Mutations in an antibody Fv modelled against an Inquilinus limosus carrier domain

The starting design is an antibody Fv that sits across a mostly helical face of a carrier domain-containing protein from Inquilinus limosus. The structures and outcomes below all come from computational prediction, and real binding may differ.

Target sequence: MSMSTPTKEQIQATAGGLLANLLGVEAKDIDPHASLFGGGFNSILAVQLAAQLTETLGFDVRPDVVLRSDSLDGLSAALAAQA

Starting design: VH: EVQLQESGPSLVKPSQTLSLTCSVTGDSVTSDYWSWIRKFPGNKLEYMGYISPTGSTSYHPSLKSRISITRDTSKNQYYLQLNSVTTEDTATYYCASEGEYVWGAGTTVTVSS VL: DIVLTQSPATLSVTPGDSVSLSCRASQSISILLHWYQQKSHESPRLLIKYASKLESGIPSRFSGSGSGTDFTLSINSVETEDFGMYFCQQVVKDPYTFGGGTKLEIK

Binder residues carry H: for the heavy chain or L: for the light chain, and target residues have no prefix. Numbering runs sequentially along each chain and follows no antibody scheme.

Target R68 lies between the two chains. It forms salt bridges with H:E98 and L:D94, hydrogen bonds to H:Y47 and L:Y96, and packs against H:Y33, H:Y50 and L:Y96. H:Y33 also covers V65. L:L32 and L:Y50 rest on P63, and L:Y50 hydrogen bonds to D64, whose negative charge lies close to that of H:E98. H:D32 pairs with R62, while in CDR-H2, H:P53 meets A81 and Q82 and H:T54 meets A77. This design is the current lead until a variant scores above it.

Trial 1, H:Y33R/H:Y101L, scores far below the current lead. The ring of H:Y33 packs on V65 and R68, whereas H:Y101 in CDR-H3 only grazes R62. The variant cannot be placed reliably on the target, so its contacts are unknown. Putting a positive charge beside R68 in place of a flat packing surface is a plausible cause, although the two mutations are not separated.

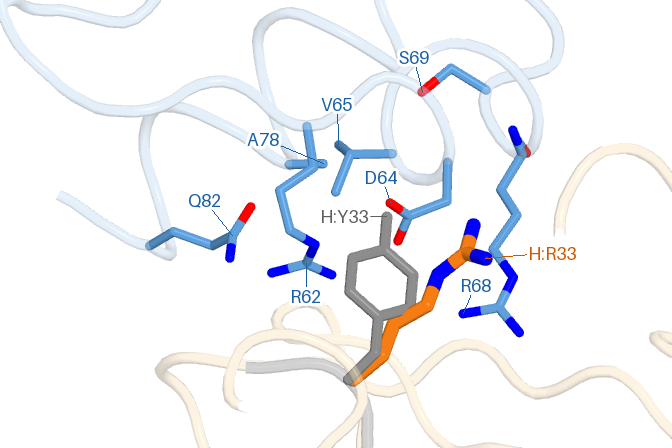
H:Y33R laid onto the earlier pose near V65 and R68, with the old side chain in gray, the new one in orange and target residues in blue. Throughout, dashed lines are the polar contacts of just the one model drawn; only those that persist from model to model count as bonds in the text.

In trial 2, L:S30T/L:L32T/L:Y50R also scores far below the current lead. L:S30 lightly brushes S43, I44 and V47, while L:L32 and L:Y50 together cover P63. No dependable pose emerges. Threonine is shorter and more polar than leucine, and arginine has no aromatic ring, so the nonpolar cover over P63 may be weakened from both sides.

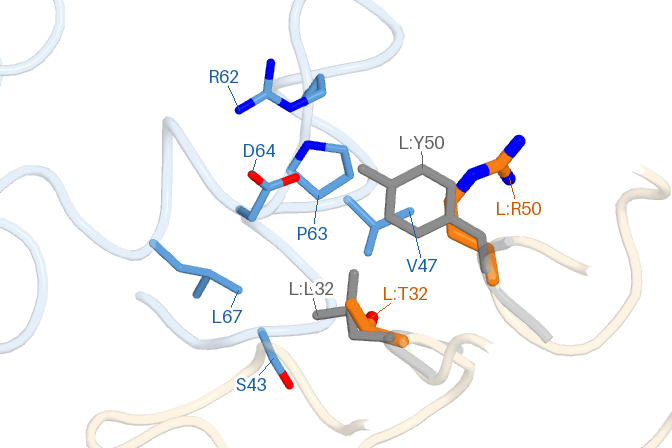
L:Y50R and L:L32T laid onto the earlier pose, with R62, P63, D64 and L67.

Trial 3 introduces H:E98W/L:Y50F and scores far below the current lead. Tryptophan removes the like charge near D64, but it also gives up the salt bridge to R68 and adds bulk. Phenylalanine keeps a ring for P63 yet lacks the hydroxyl to hydrogen bond with D64. Either loss could matter, and the predicted pose is too uncertain to tell.

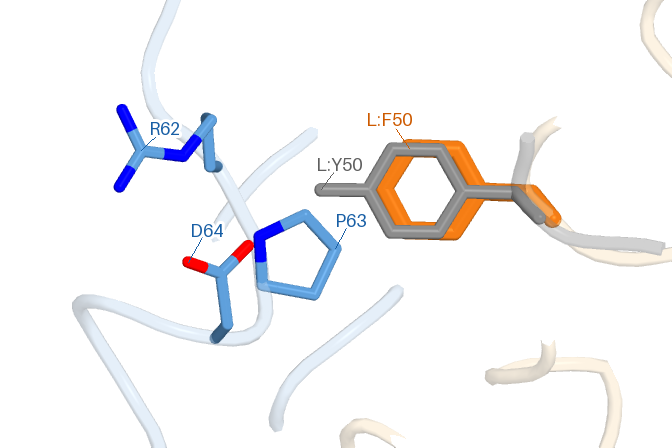
L:Y50F laid onto the earlier pose, beside R62, P63 and D64.

The CDR-L1 pair L:S30Q/L:L32Y, in trial 4, scores far below the current lead. Glutamine lengthens a side chain that scarcely reaches S43, I44 and V47, and tyrosine replaces the leucine on P63. The variant has no well-defined placement. Together with the earlier threonine, this suggests that leucine may have the size and shape that suit L:32, but both replacements come with other mutations.

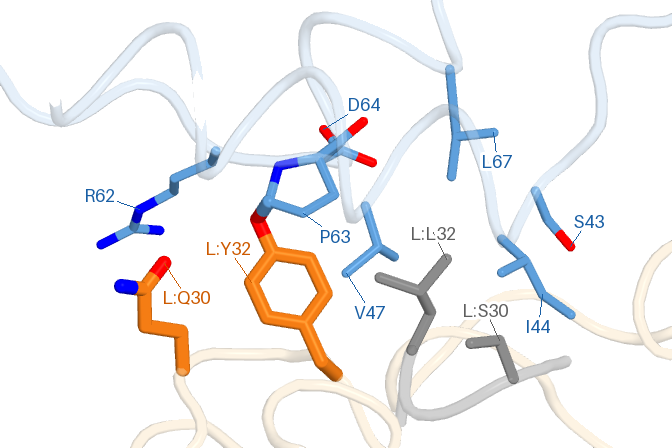
L:L32Y and L:S30Q with S43, I44, V47 and P63.

Trial 5, H:S31N/L:V91L/L:V92L, scores below the current lead. H:N31 stays at the fringe of A81 and Q82, and L:L92 remains as loosely associated with S43 and L67 as the valine. L:L91 turns a glancing contact with D64 into packing. Elsewhere, H:E98 gains a salt bridge to R62 and L:L32 packs on L67, but R68 loses its hydrogen bond to H:Y47 and its salt bridge to L:D94. The gains apparently do not make up for a looser hold on R68.

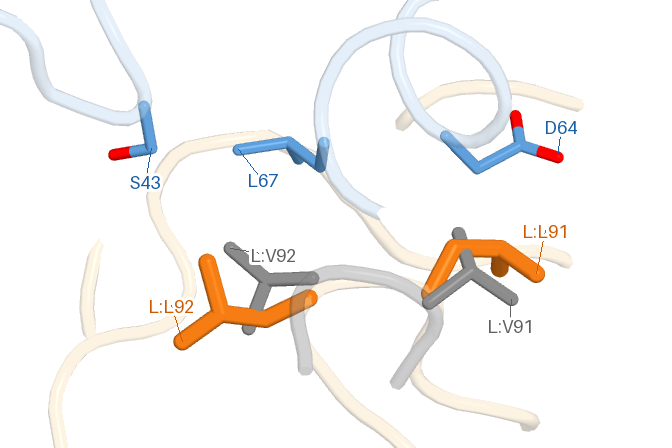
L:V91L and L:V92L near S43, D64 and L67.

Made alone in trial 6, L:Y50R scores far below the current lead. The tyrosine, in CDR-L2, both packs on P63 and hydrogen bonds to D64. Arginine could in principle pair with D64, but no reliable complex is predicted. This mutation is enough by itself to upset the design, probably because a flexible, charged chain cannot stand in for the ring, and perhaps also because R62 is nearby.

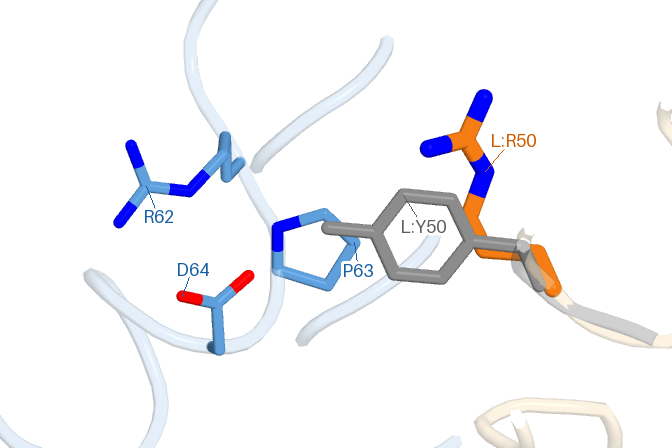
L:Y50R laid onto the earlier pose, next to R62, P63 and D64.

Trial 7, L:K93Q, scores above the current lead and is carried forward. Neither lysine nor glutamine at this CDR-L3 position makes a persistent contact with the target, so the contacts do not explain the gain. One possibility is that removing a positive charge next to L:D94 makes the loop more hospitable to R68.

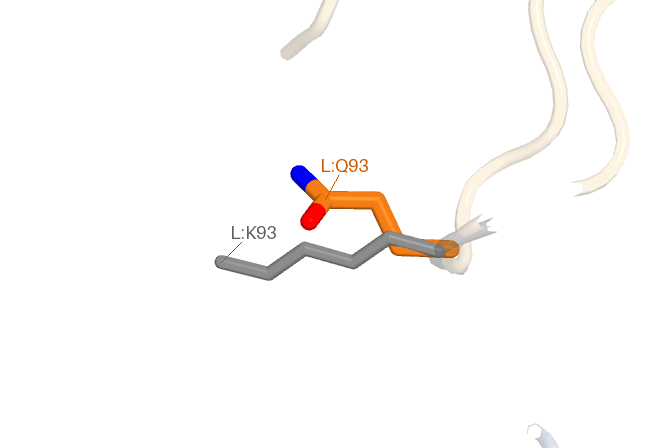
L:K93Q, with no target residue close enough to be drawn.

In trial 8, H:S56K/L:S30L scores above the current lead, and both mutations are kept. H:S56 in CDR-H2 has no lasting contact, whereas the longer, positively charged lysine forms a salt bridge with D70. At L:30, a serine that only skims S43 and V47 becomes a leucine that packs on S43 and I44, offering the isoleucine a nonpolar partner. H:Y33 also picks up Q82. Both mutations extend the edge of the interface, and either or both may account for the gain.

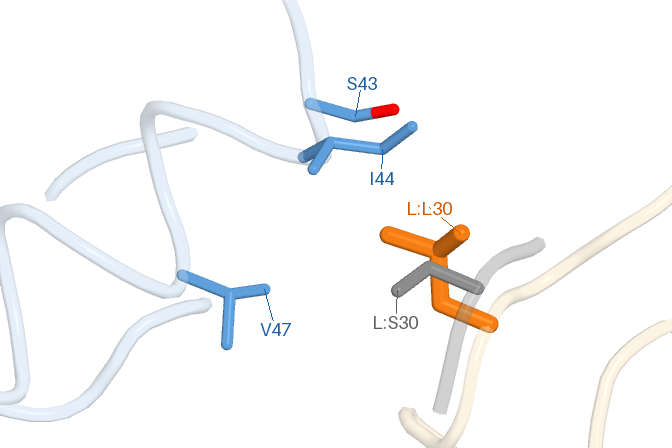
L:S30L beside S43, I44 and V47.

Trial 9 makes H:Y33E/L:D94R, which scores far below the current lead. The first mutation removes the ring lying on V65, R68 and Q82, and the second reverses the charge of a salt-bridge partner of R68. The variant finds no convincing pose. Repulsion between L:R94 and R68 is a likely contributor. Since both a positive and a negative replacement for H:Y33 appear in poorly scoring variants, its ring may matter more than any charge placed there.

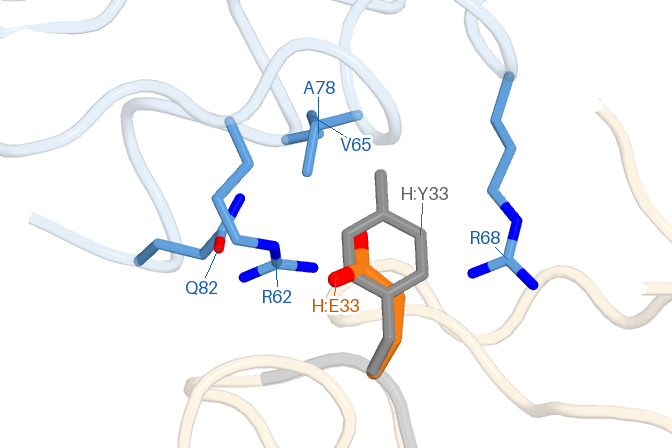
H:Y33E laid onto the earlier pose, with V65, R68 and Q82.

Trial 10, H:E100K/L:I31N/L:V92I, scores above the current lead and takes its place with all three mutations. H:100 in CDR-H3 and L:31 in CDR-L1 make no sustained contact before or after. L:V92 just reaches L67, and the isoleucine adds a faint touch on S43. These contacts explain little. The benefit may come from loop conformation or altered surface charge, and it cannot be assigned to any one mutation.

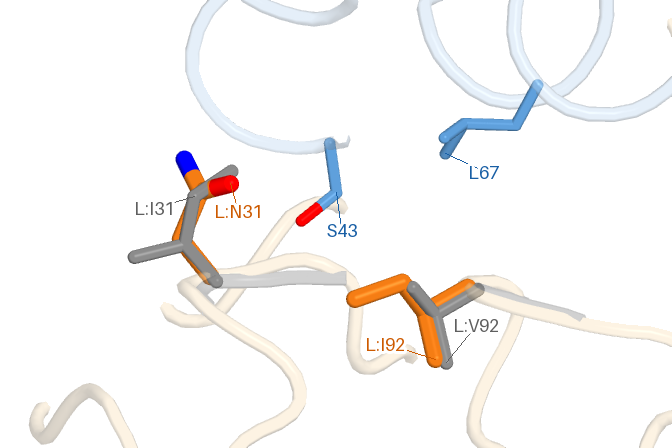
L:V92I and L:I31N, with S43 and L67.

With H:Y50N/L:Y50D, trial 11 scores far below the current lead. On the heavy chain, asparagine hardly reaches R68, against which the tyrosine packs. On the light chain, aspartate loses both P63 and D64, as might be expected of a short acid facing another acid. The contact of H:Y33 with Q82 also disappears, as does a hydrogen bond that H:K56 makes to the R68 backbone in the current lead. Small polar residues seem unable to fill the space of these rings.

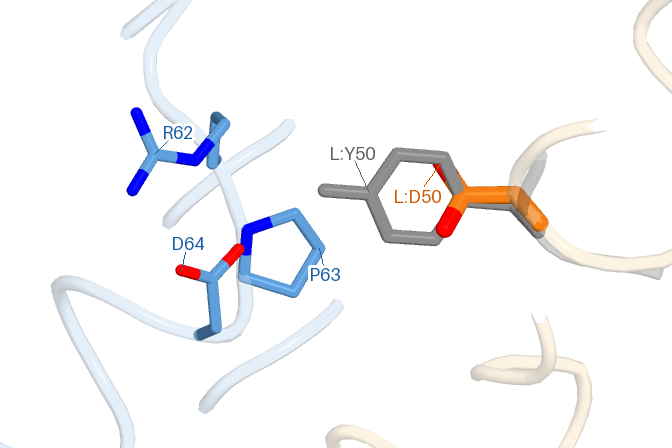
L:Y50D near R62, P63 and D64.

The single mutation H:Y50Q, in trial 12, scores far below the current lead. Glutamine trades the tyrosine's packing on R68 for a hydrogen bond to it. H:E98 gains packing on R68 and a backbone hydrogen bond to R62, and H:P53 shifts from Q82 to A78. Meanwhile, H:Y47 loses its hydrogen bond to R68 and H:Y33 loses Q82. The ring probably helps hold the arginine in position for its other partners, a role that an added polar contact does not fill.

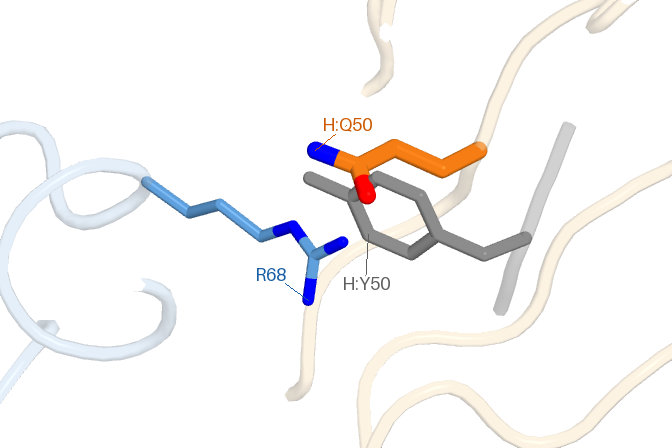
H:Y50Q beside R68.

Trial 13, L:Y50F/L:V91A/L:I92G, scores far below the current lead. The mutations remove the hydroxyl available to D64, shorten a valine that now packs on D64, and delete a side chain at the margin of S43 and L67. Glycine may also loosen CDR-L3. The resulting pose cannot be trusted. As in trial 3, phenylalanine arrives with other mutations, so a need for the hydroxyl is suggested but not established.

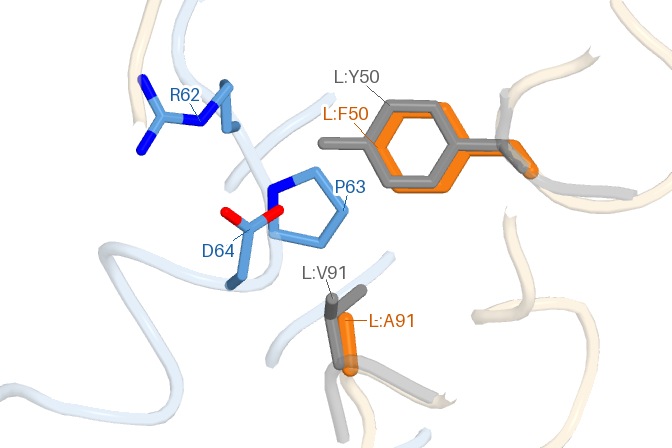
L:Y50F and L:V91A laid onto the earlier pose, with R62, P63 and D64.

In trial 14, H:S31I/H:Y50I scores far below the current lead. H:S31 in CDR-H1 has only marginal contact with A81 and Q82, while H:Y50 packs on R68. No placement is predicted with confidence. Given the result with glutamine alone, the lost ring is the likelier cause: isoleucine is nonpolar, but it offers no flat face for an arginine to lie against.

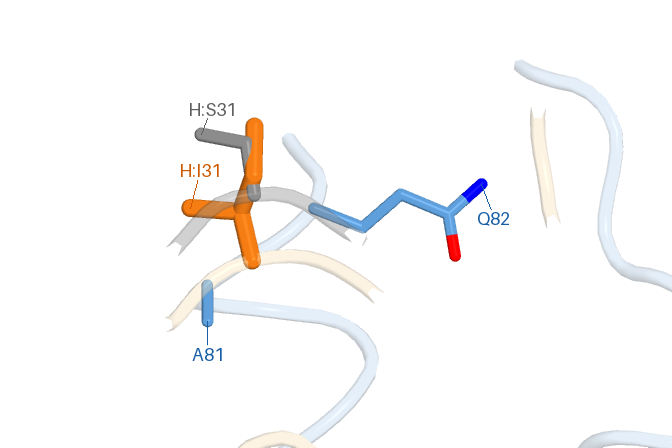
H:S31I near A81 and Q82.

Trial 15, H:P53F/L:I92L, scores below the current lead. Where proline packs on Q82, phenylalanine spreads over V65, A78, A81 and Q82. Leucine at L:92 keeps the same light contact with S43 and L67, and L:L32 gains V47. However, H:Y33 loses Q82, H:T54 loses A77, and H:K56 loses its hydrogen bond to the R68 backbone. The bulky ring, or the loss of proline's rigidity, may displace CDR-H2. Leucine at L:92 also appears in the lower-scoring trial 5, so it may share responsibility.

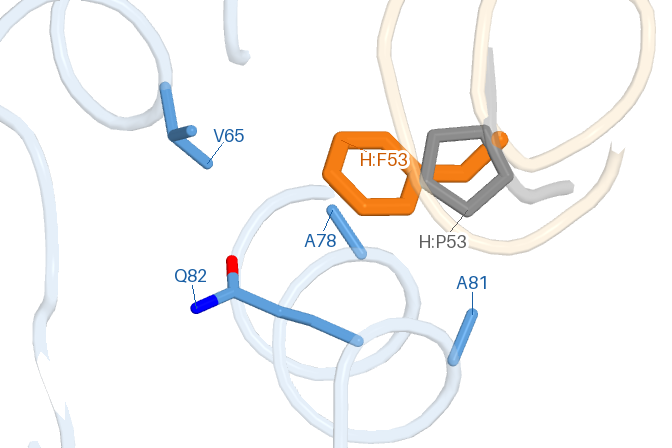
H:P53F against V65, A78, A81 and Q82.

Trial 16, H:S31T, scores about level with the current lead and is not adopted. Threonine brushes A81 and Q82 just as serine does. The extra methyl group appears to be tolerated at this peripheral position without adding useful packing.

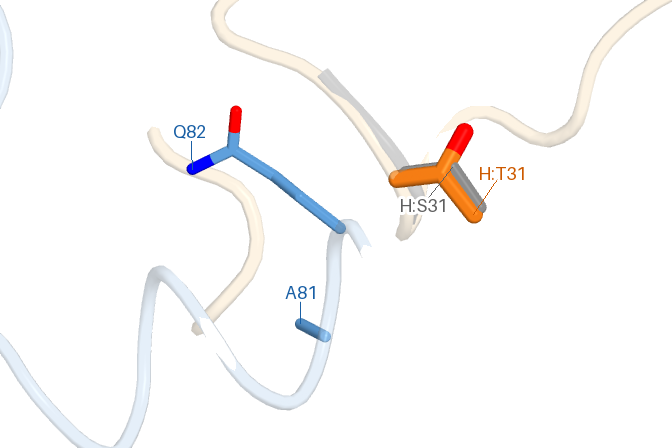
H:S31T beside A81 and Q82.

The best design overall is the one from trial 10, carrying H:S56K/H:E100K/L:S30L/L:I31N/L:V92I/L:K93Q. It scores far above the starting design, and its interface is predicted with confidence.

Final design: VH: EVQLQESGPSLVKPSQTLSLTCSVTGDSVTSDYWSWIRKFPGNKLEYMGYISPTGKTSYHPSLKSRISITRDTSKNQYYLQLNSVTTEDTATYYCASEGKYVWGAGTTVTVSS VL: DIVLTQSPATLSVTPGDSVSLSCRASQSILNLLHWYQQKSHESPRLLIKYASKLESGIPSRFSGSGSGTDFTLSINSVETEDFGMYFCQQVIQDPYTFGGGTKLEIK

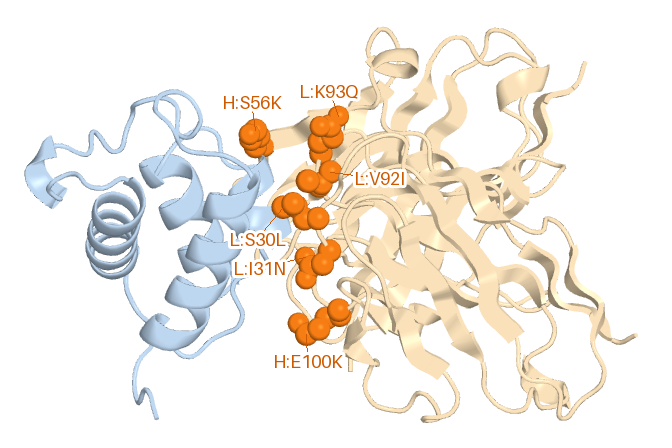
The whole final complex, with the target in pale blue, the binder in pale orange and the side chains that differ from the start as orange spheres.

The predictions favor a binder that encloses R68 with aromatic rings and acids. Tyrosines at H:33, H:50 and L:96 provide packing, H:Y47 and L:Y96 provide hydrogen bonds, and H:E98 and L:D94 supply the opposite charge, even though H:E98 stays close to D64. At P63 and D64, the favored arrangement is tyrosine at L:50, supported by leucine at L:32 and valine at L:91. The evidence is most direct for H:Y50 and L:Y50, where single replacements score far lower.

Around this core, the predictions favor a lysine at H:56 reaching D70 and a leucine at L:30 covering S43 and I44, with the compact H:P53 and H:T54 left against Q82 and A77. L:Q93 is preferred to lysine and H:31 accepts serine or threonine, while H:K100, L:N31 and L:I92 are supported only as a group. The changes to avoid are replacing the core tyrosines, removing or reversing the acids around R68, and adding bulk that gains local packing at the cost of the hydrogen bonds and salt bridges to that arginine.